# Mutations at the interface between a minibinder and a minor capsid protein

The binder covered a composite surface of the target, a minor capsid protein: two exposed β-strand edges and a largely hydrophobic face formed by several helices. In the starting model, the 93-residue minibinder paired a strand with each edge and laid its first two helices against the surface between them.

Target sequence: MAIGKNFFSRMFGKLNIDRSGPGYSLKVSYEAFGKRLDKAQDALDAQVWQDIQRYMPMDTGTLIAETDTLNKSTRGEVYLYPPDSDYGHYQYEGELYVDPVYGKGAFYDPEYGYWSRPGVKKVPSGKPIFYGRESAEAHWDEAAEKNHAKSWLAVARRAMKGD

Starting binder sequence: MSAKITYKLMQLLAEENIDLFVIELEEKENKPDGKLIKKELKKAKKEQKEKIKTFILWARKHGGDDDEEKAKKIVEFFNKQIDKKVDKEIDKI

The predicted pose of the binder on its target:
Amino acid sequence: MAIGKNFFSRMFGKLNIDRSGPGYSLKVSYEAFGKRLDKAQDALDAQVWQDIQRYMPMDTGTLIAETDTLNKSTRGEVYLYPPDSDYGHYQYEGELYVDPVYGKGAFYDPEYGYWSRPGVKKVPSGKPIFYGRESAEAHWDEAAEKNHAKSWLAVARRAMKGD
Amino acid sequence: MSAKITYKLMQLLAEENIDLFVIELEEKENKPDGKLIKKELKKAKKEQKEKIKTFILWARKHGGDDDEEKAKKIVEFFNKQIDKKVDKEIDKI
């Protein structure tokens, strides 16, 4: 799924040609193209992740911080939330999940705060999640692309050209 | 869950006029047989086209993209860039 640090350089380097014969030397190198793609992929990964963060919920910042940790070691794809995060999944889909018996997302106790019945699997309610952060919305990768696609193209173009 | 952006890179760069590879042909005092050099360059062109097509198809599947016609246009664009680069070198011979 993710790609390695020098993925394009290695892939296209296998096409290199270094031949000699009477009166000539022919060298075909894909190294420059492969390196440009590696650089462009790195630049695009970083810009995409930076722009996606603007649309993610930020209660404590834990979702963004945990996802950032994953994305710092990932190339060619950008995690939208940690793979085993139920919270990240519900937030991304944007649908409020509720207790199947009581119809609540959480119970509230004035002393202990919000809580959910242990071991009870919540069900979709059909209602949207309310995000406290003004810029946050469901499907934050789609939101980022809608608003930043031209910027992403510009970043990739600059990286390919060496700018 | 993750957004697959390797295919996105290919989509973004399909319309760029970027040198795909560097060709260094050095002719010594006894000039080489032009047929041989053209044959080698045509082989390189075929290999490049096959590798690019394979990679774009891999990237499409990796990204979960169902638009087969878009993938064909991306492959055609890269093939055009490969043809331009290699044919320019062939015409010098």

All structures were computed, and effects on binding were inferred from those models rather than measured. A script chose the mutations, all in the binder, and each design was built on and compared with the best so far, termed the working design.

## Strand edges and their flanking residues

Design 1 changed serine 2 to asparagine, leucine 20 to tryptophan and leucine 36 to methionine, a combination predicted to be tolerated. Asn2 kept the hydrogen bond to target Glu77, Trp20 still lay against target Phe33, and position 36 only grazed target Tyr24. The starting binder remained the working design.

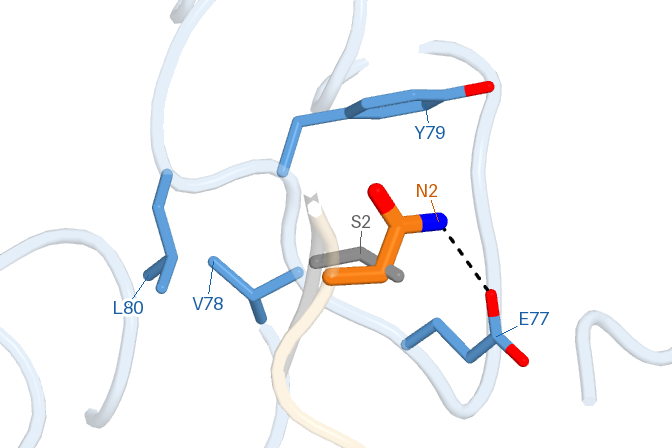
Serine 2 to asparagine near target Glu77 and Tyr79, with the old side chain gray, the new one orange and target residues blue. Throughout, dashed lines are the polar contacts of just the one model drawn; a bond that most other predictions lack is treated as absent in the text.

With isoleucine 5 to phenylalanine, in design 2, predicted affinity was essentially unchanged. The ring reached target Val48 and Trp152, but contact with target Asp45 and a backbone hydrogen bond to target Gly76 disappeared. New hydrophobic packing may have offset these losses.

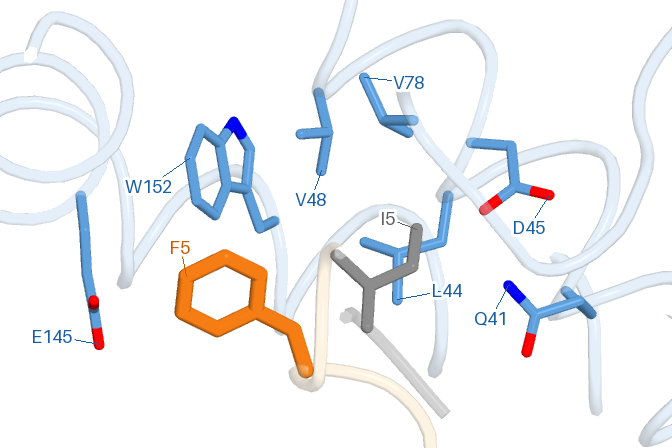
Isoleucine 5 to phenylalanine among target Asp45, Val48 and Trp152.

Design 3, glutamate 40 to tyrosine, left the modelled interface about as good as before. This second-helix position exchanged a salt bridge with target Arg19 for packing on target Tyr24, apparently an even trade.

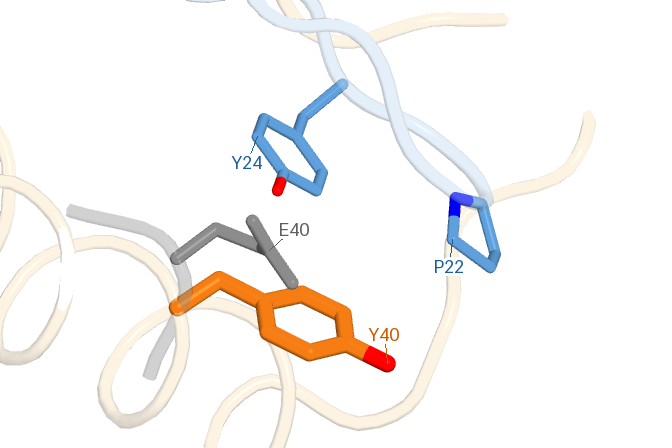
Glutamate 40 to tyrosine near target Pro22 and Tyr24, with the old binder superposed on the new pose.

Design 4 combined lysine 4 to arginine, lysine 28 to asparagine and asparagine 30 to arginine, and was predicted to be neutral. Arg4 touched target Glu77 without retaining the salt bridge. Asn28 preserved the backbone hydrogen bond to target Gly23, while Arg30 found no stable partner.

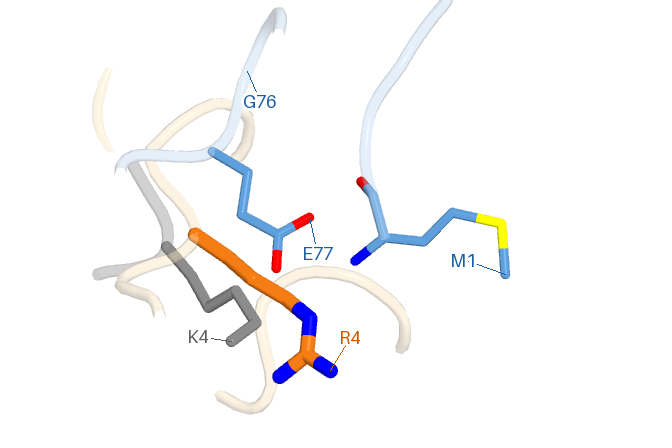
Lysine 4 to arginine beside target Gly76 and Glu77.

Lysine 8 to arginine and phenylalanine 21 to methionine, in design 5, were not expected to alter affinity. Both conserved the original chemistry: Arg8 maintained the salt bridge with target Glu145, and Met21 still supplied a nonpolar side chain against target Val28 and Tyr30.

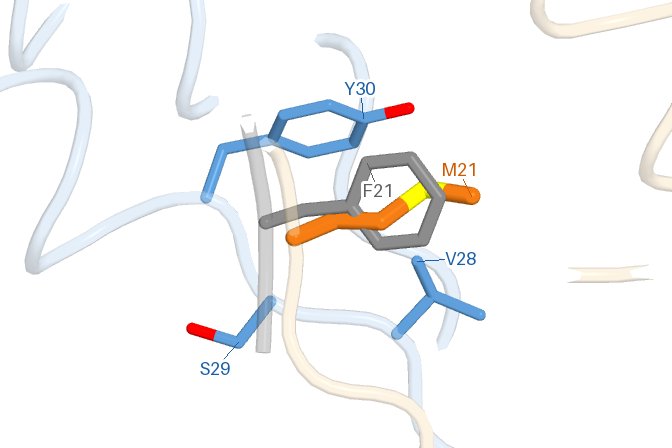
Phenylalanine 21 to methionine against target Val28 and Tyr30.

In design 6, glutamate 26 to aspartate and proline 32 to lysine were predicted to be tolerated. Position 26 bonded to target Ser25 through its backbone, which the shorter side chain left intact. Lys32 gave up the proline's packing on target Gly23 and Tyr24 at no evident net cost.

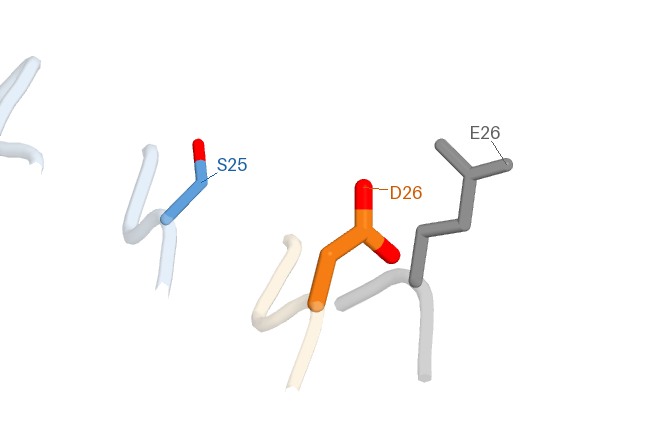
Glutamate 26 to aspartate opposite target Ser25.

## The first strand and first helix

Design 7 introduced leucine 13 to arginine and asparagine 30 to isoleucine, and the modelled interface deteriorated. Arg13 lay against target Leu37 instead of Met160, and Ile30 made no lasting contact. The pose shifted, and binder Met1 lost its backbone pairing with target Leu80. A long, charged side chain probably suited this hydrophobic patch poorly, although it was not tested alone.

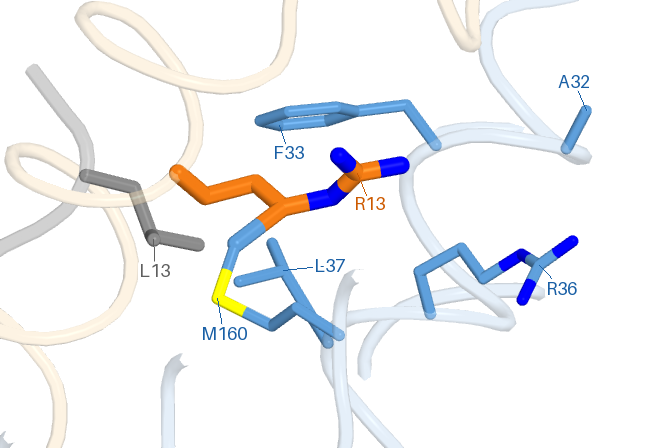
Leucine 13 to arginine near target Phe33, Leu37 and Met160, with the old binder superposed on the new pose.

Predicted affinity increased in design 8, which carried only alanine 3 to isoleucine. Alanine had offered just backbone pairing with target Val78. Isoleucine kept this and packed against target Val78, Leu80 and Asp141, suggesting that a branched hydrophobic side chain filled space left empty beside the strand. This became the working design.

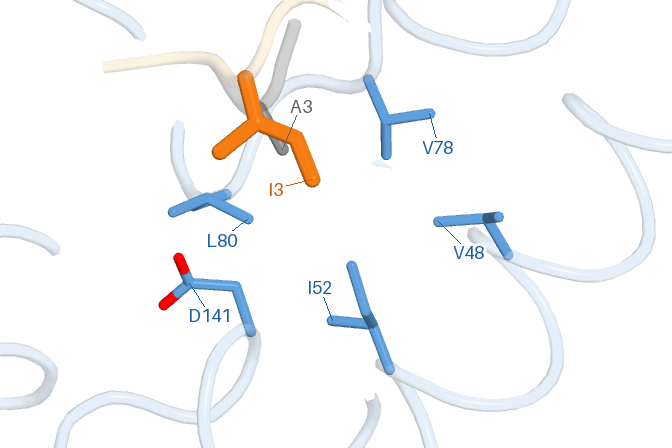
Alanine 3 to isoleucine among target Val78, Leu80 and Asp141.

Design 9 changed isoleucine 5 to threonine, glutamine 81 to histidine and isoleucine 82 to valine, which together were predicted to be damaging. Thr5 traded hydrophobic packing on target Leu44 and Val78 for hydrogen bonds to target Gln41, Asp45 and the Glu77 backbone. The other two positions, in the third helix, scarcely reached the target before or after. The contacts did not reveal which mutation was responsible.

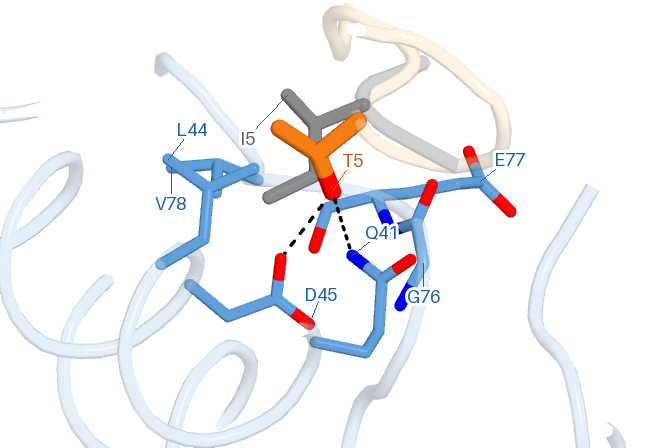
Isoleucine 5 to threonine near target Gln41, Asp45 and Gly76.

Methionine 1 to leucine, glutamate 24 to serine and glutamate 40 to tyrosine, in design 10, were expected to reduce affinity. Leu1 kept its packing but lost a backbone hydrogen bond to target Tyr81. Ser24 stayed paired with target Lys27, and Tyr40 again forfeited the salt bridge to target Arg19. Tyr40 had been tolerated alone on the starting binder, which tentatively implicated the other mutations.

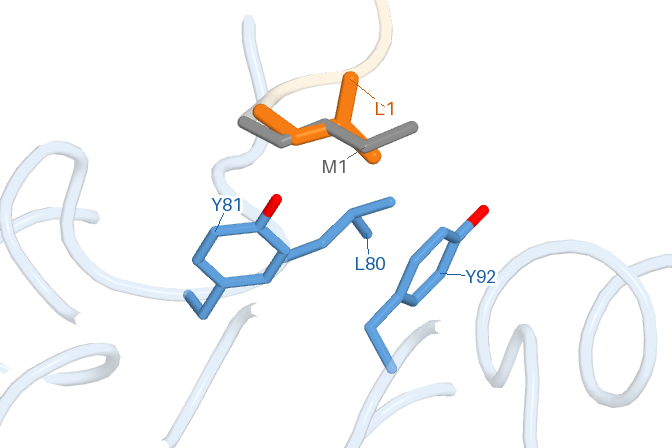
Methionine 1 to leucine beside target Leu80, Tyr81 and Tyr92.

Design 11 paired isoleucine 5 to threonine with phenylalanine 78 to methionine, and the modelled interface improved. Thr5 formed the hydrogen bonds seen in design 9, this time also packing on target Val48 and Val78. Met78, in the third helix, retained contact with target Phe12 but not Phe33. The opposite outcomes of these two designs suggested that the value of threonine depended on the accompanying mutations. Both changes entered the working design.

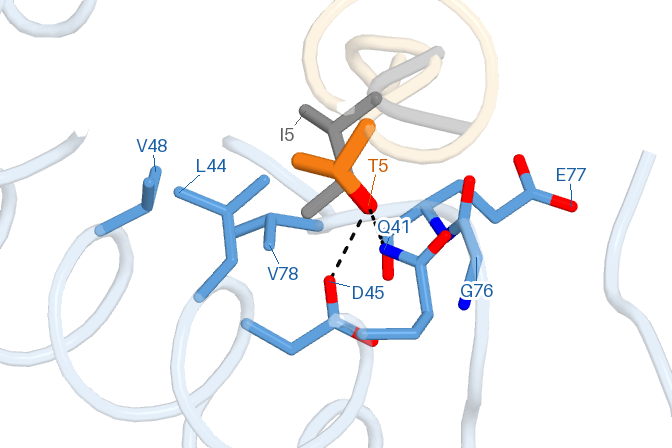
Isoleucine 5 to threonine among target Gln41, Asp45, Val48 and Val78.

Predicted affinity was much lower for design 12, comprising threonine 5 to alanine, leucine 12 to phenylalanine and phenylalanine 21 to aspartate. Ala5 lacked the hydroxyl that had bonded to target Gln41 and Asp45, and the charged Asp21 no longer touched target Val28 or Tyr30. These losses plausibly outweighed the new packing of Phe12 on target Leu44 and Trp152.

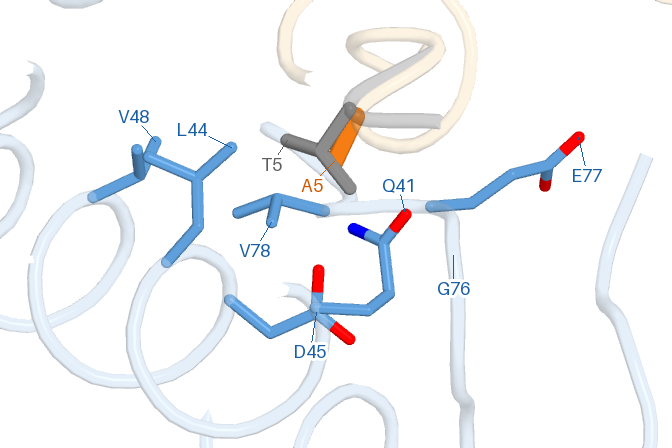
Threonine 5 to alanine near target Gln41, Asp45 and Val78.

## The second helix and its neighbours

Design 13, lysine 51 to leucine, decreased predicted affinity. Leucine still packed on target Leu15 but could not replace the hydrogen bond to the backbone of target Lys14. Lysine probably suited the site because it offered both a nonpolar stem and a polar tip.

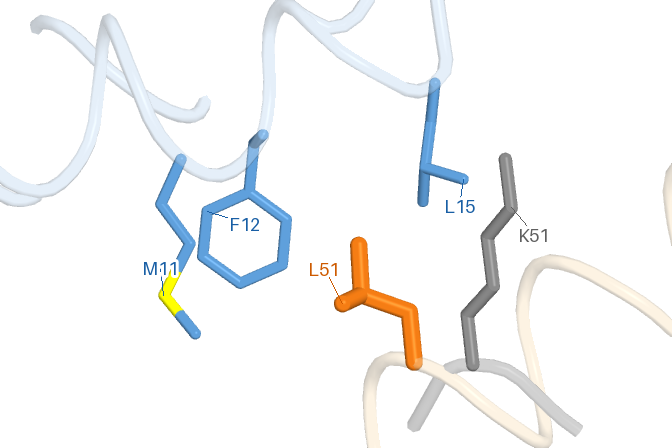
Lysine 51 to leucine near target Met11, Phe12 and Leu15, with the old binder superposed on the new pose.

Glutamine 48 to glutamate, in design 14, was predicted to be damaging. Packing and hydrogen bonding with target Tyr30 persisted, and a contact with target Ile17 appeared, so the contacts alone did not explain the result. One possibility was the cost of shielding a charge from water among hydrophobic neighbours.

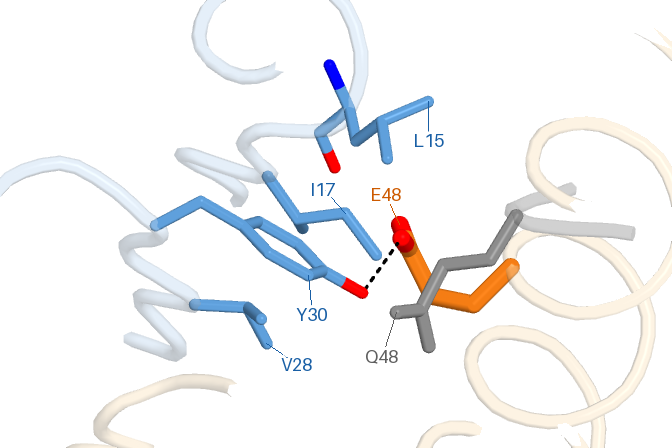
Glutamine 48 to glutamate among target Ile17, Val28 and Tyr30.

In design 15, threonine 5 to valine and glutamine 48 to valine made the modelled interface deteriorate sharply. Val5 resembled threonine in shape but lost the hydrogen bonds to target Gln41, Asp45 and the Glu77 backbone. Val48 touched target Tyr30 without hydrogen bonding to it. The loss of polar contacts was a likely cause, though the two sites' shares could not be separated.

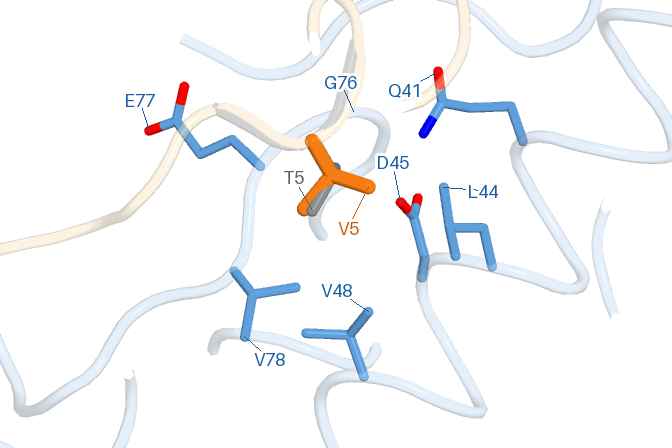
Threonine 5 to valine near target Gln41, Asp45 and Gly76.

## The helical face and the strand edges

Design 16 changed leucine 13 to alanine and glutamate 24 to arginine, and was predicted to be advantageous. Ala13 touched target Phe33 instead of Leu37 and Met160, while binder Leu12 moved from target Leu153 onto Arg157 and Met160. The smaller residue may have let the helix settle differently. Arg24 showed only the existing backbone pairing with target Lys27, and neither mutation was isolated. Both were carried forward.

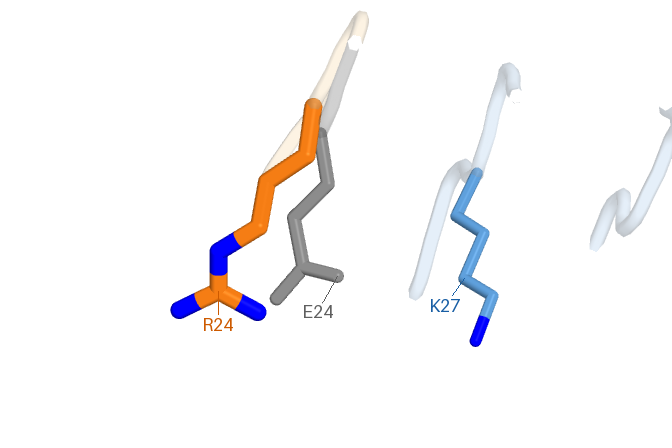
Glutamate 24 to arginine opposite target Lys27.

Methionine 1 to glycine, serine 2 to lysine and tryptophan 58 to aspartate, in design 17, left predicted affinity about level. Gly1 shed the packing on target Leu80, Tyr81 and Tyr92, and Asp58 lost that on target Phe7 and Met11. New salt bridges, from Lys2 to target Glu77 and from Asp58 to target Lys14, may have compensated. The working design was unchanged.

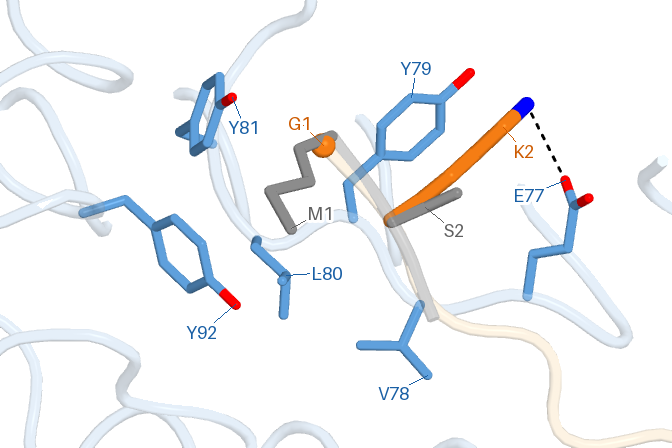
Methionine 1 to glycine and serine 2 to lysine along target Glu77 to Tyr81.

Design 18 combined serine 2 to lysine, leucine 12 to methionine and leucine 20 to glutamine, and was expected to enhance affinity. Lys2 again replaced a hydrogen bond to target Glu77 with a salt bridge, and Gln20 kept contact with target Tyr30 and Phe33. The flexible Met12 packed on target Leu44, Trp152 and Leu153, where leucine had touched Ala156, Arg157 and Met160. Phenylalanine had reached the same residues in design 12, so that packing alone did not guarantee a gain. All three mutations were retained.

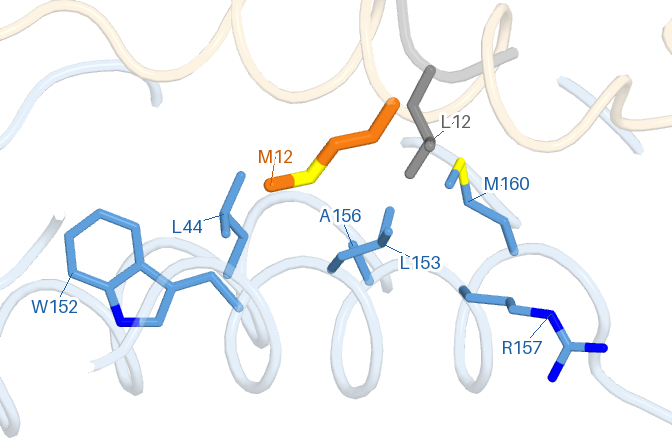
Leucine 12 to methionine among target Leu44, Trp152 and Leu153.

## The complete interface

Design 18 was the best overall, with a confidently modelled interface and much higher predicted affinity than the starting binder. It carried the new residues Lys2, Ile3, Thr5, Met12, Ala13, Gln20, Arg24 and Met78.

Final binder sequence: MKIKTTYKLMQMAAEENIDQFVIRLEEKENKPDGKLIKKELKKAKKEQKEKIKTFILWARKHGGDDDEEKAKKIVEFMNKQIDKKVDKEIDKI

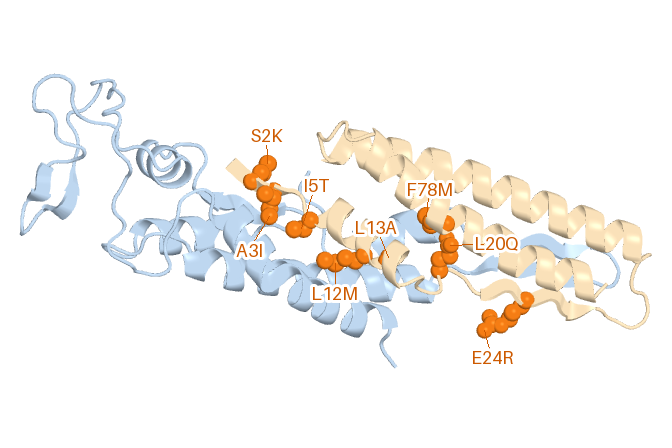
The final complex, with the target pale blue, the binder pale orange and side chains that differ from the start as orange spheres.

The predictions favored a binder that paired its backbone with both target edges, around Gly76 to Tyr81 and Gly23 to Ser29, and covered the intervening face with nonpolar residues such as its Leu9, Met10 and Phe55. Single mutations gave the clearest guidance: a branched hydrophobic residue at binder position 3 against target Val78 and Leu80, neutral glutamine at 48 beside target Tyr30, and lysine at 51 near target Leu15.

Combined mutations supported, less directly, threonine at binder position 5 for target Gln41 and Asp45, lysine at 2 for target Glu77, methionine at 12 for target Leu44 and Trp152, a small residue at 13, and a sizeable nonpolar residue at 21 for target Val28 and Tyr30. The models argued against glutamate at 48 and leucine at 51 and, more tentatively, against arginine at 13, aspartate at 21, and replacing Thr5 with alanine or valine.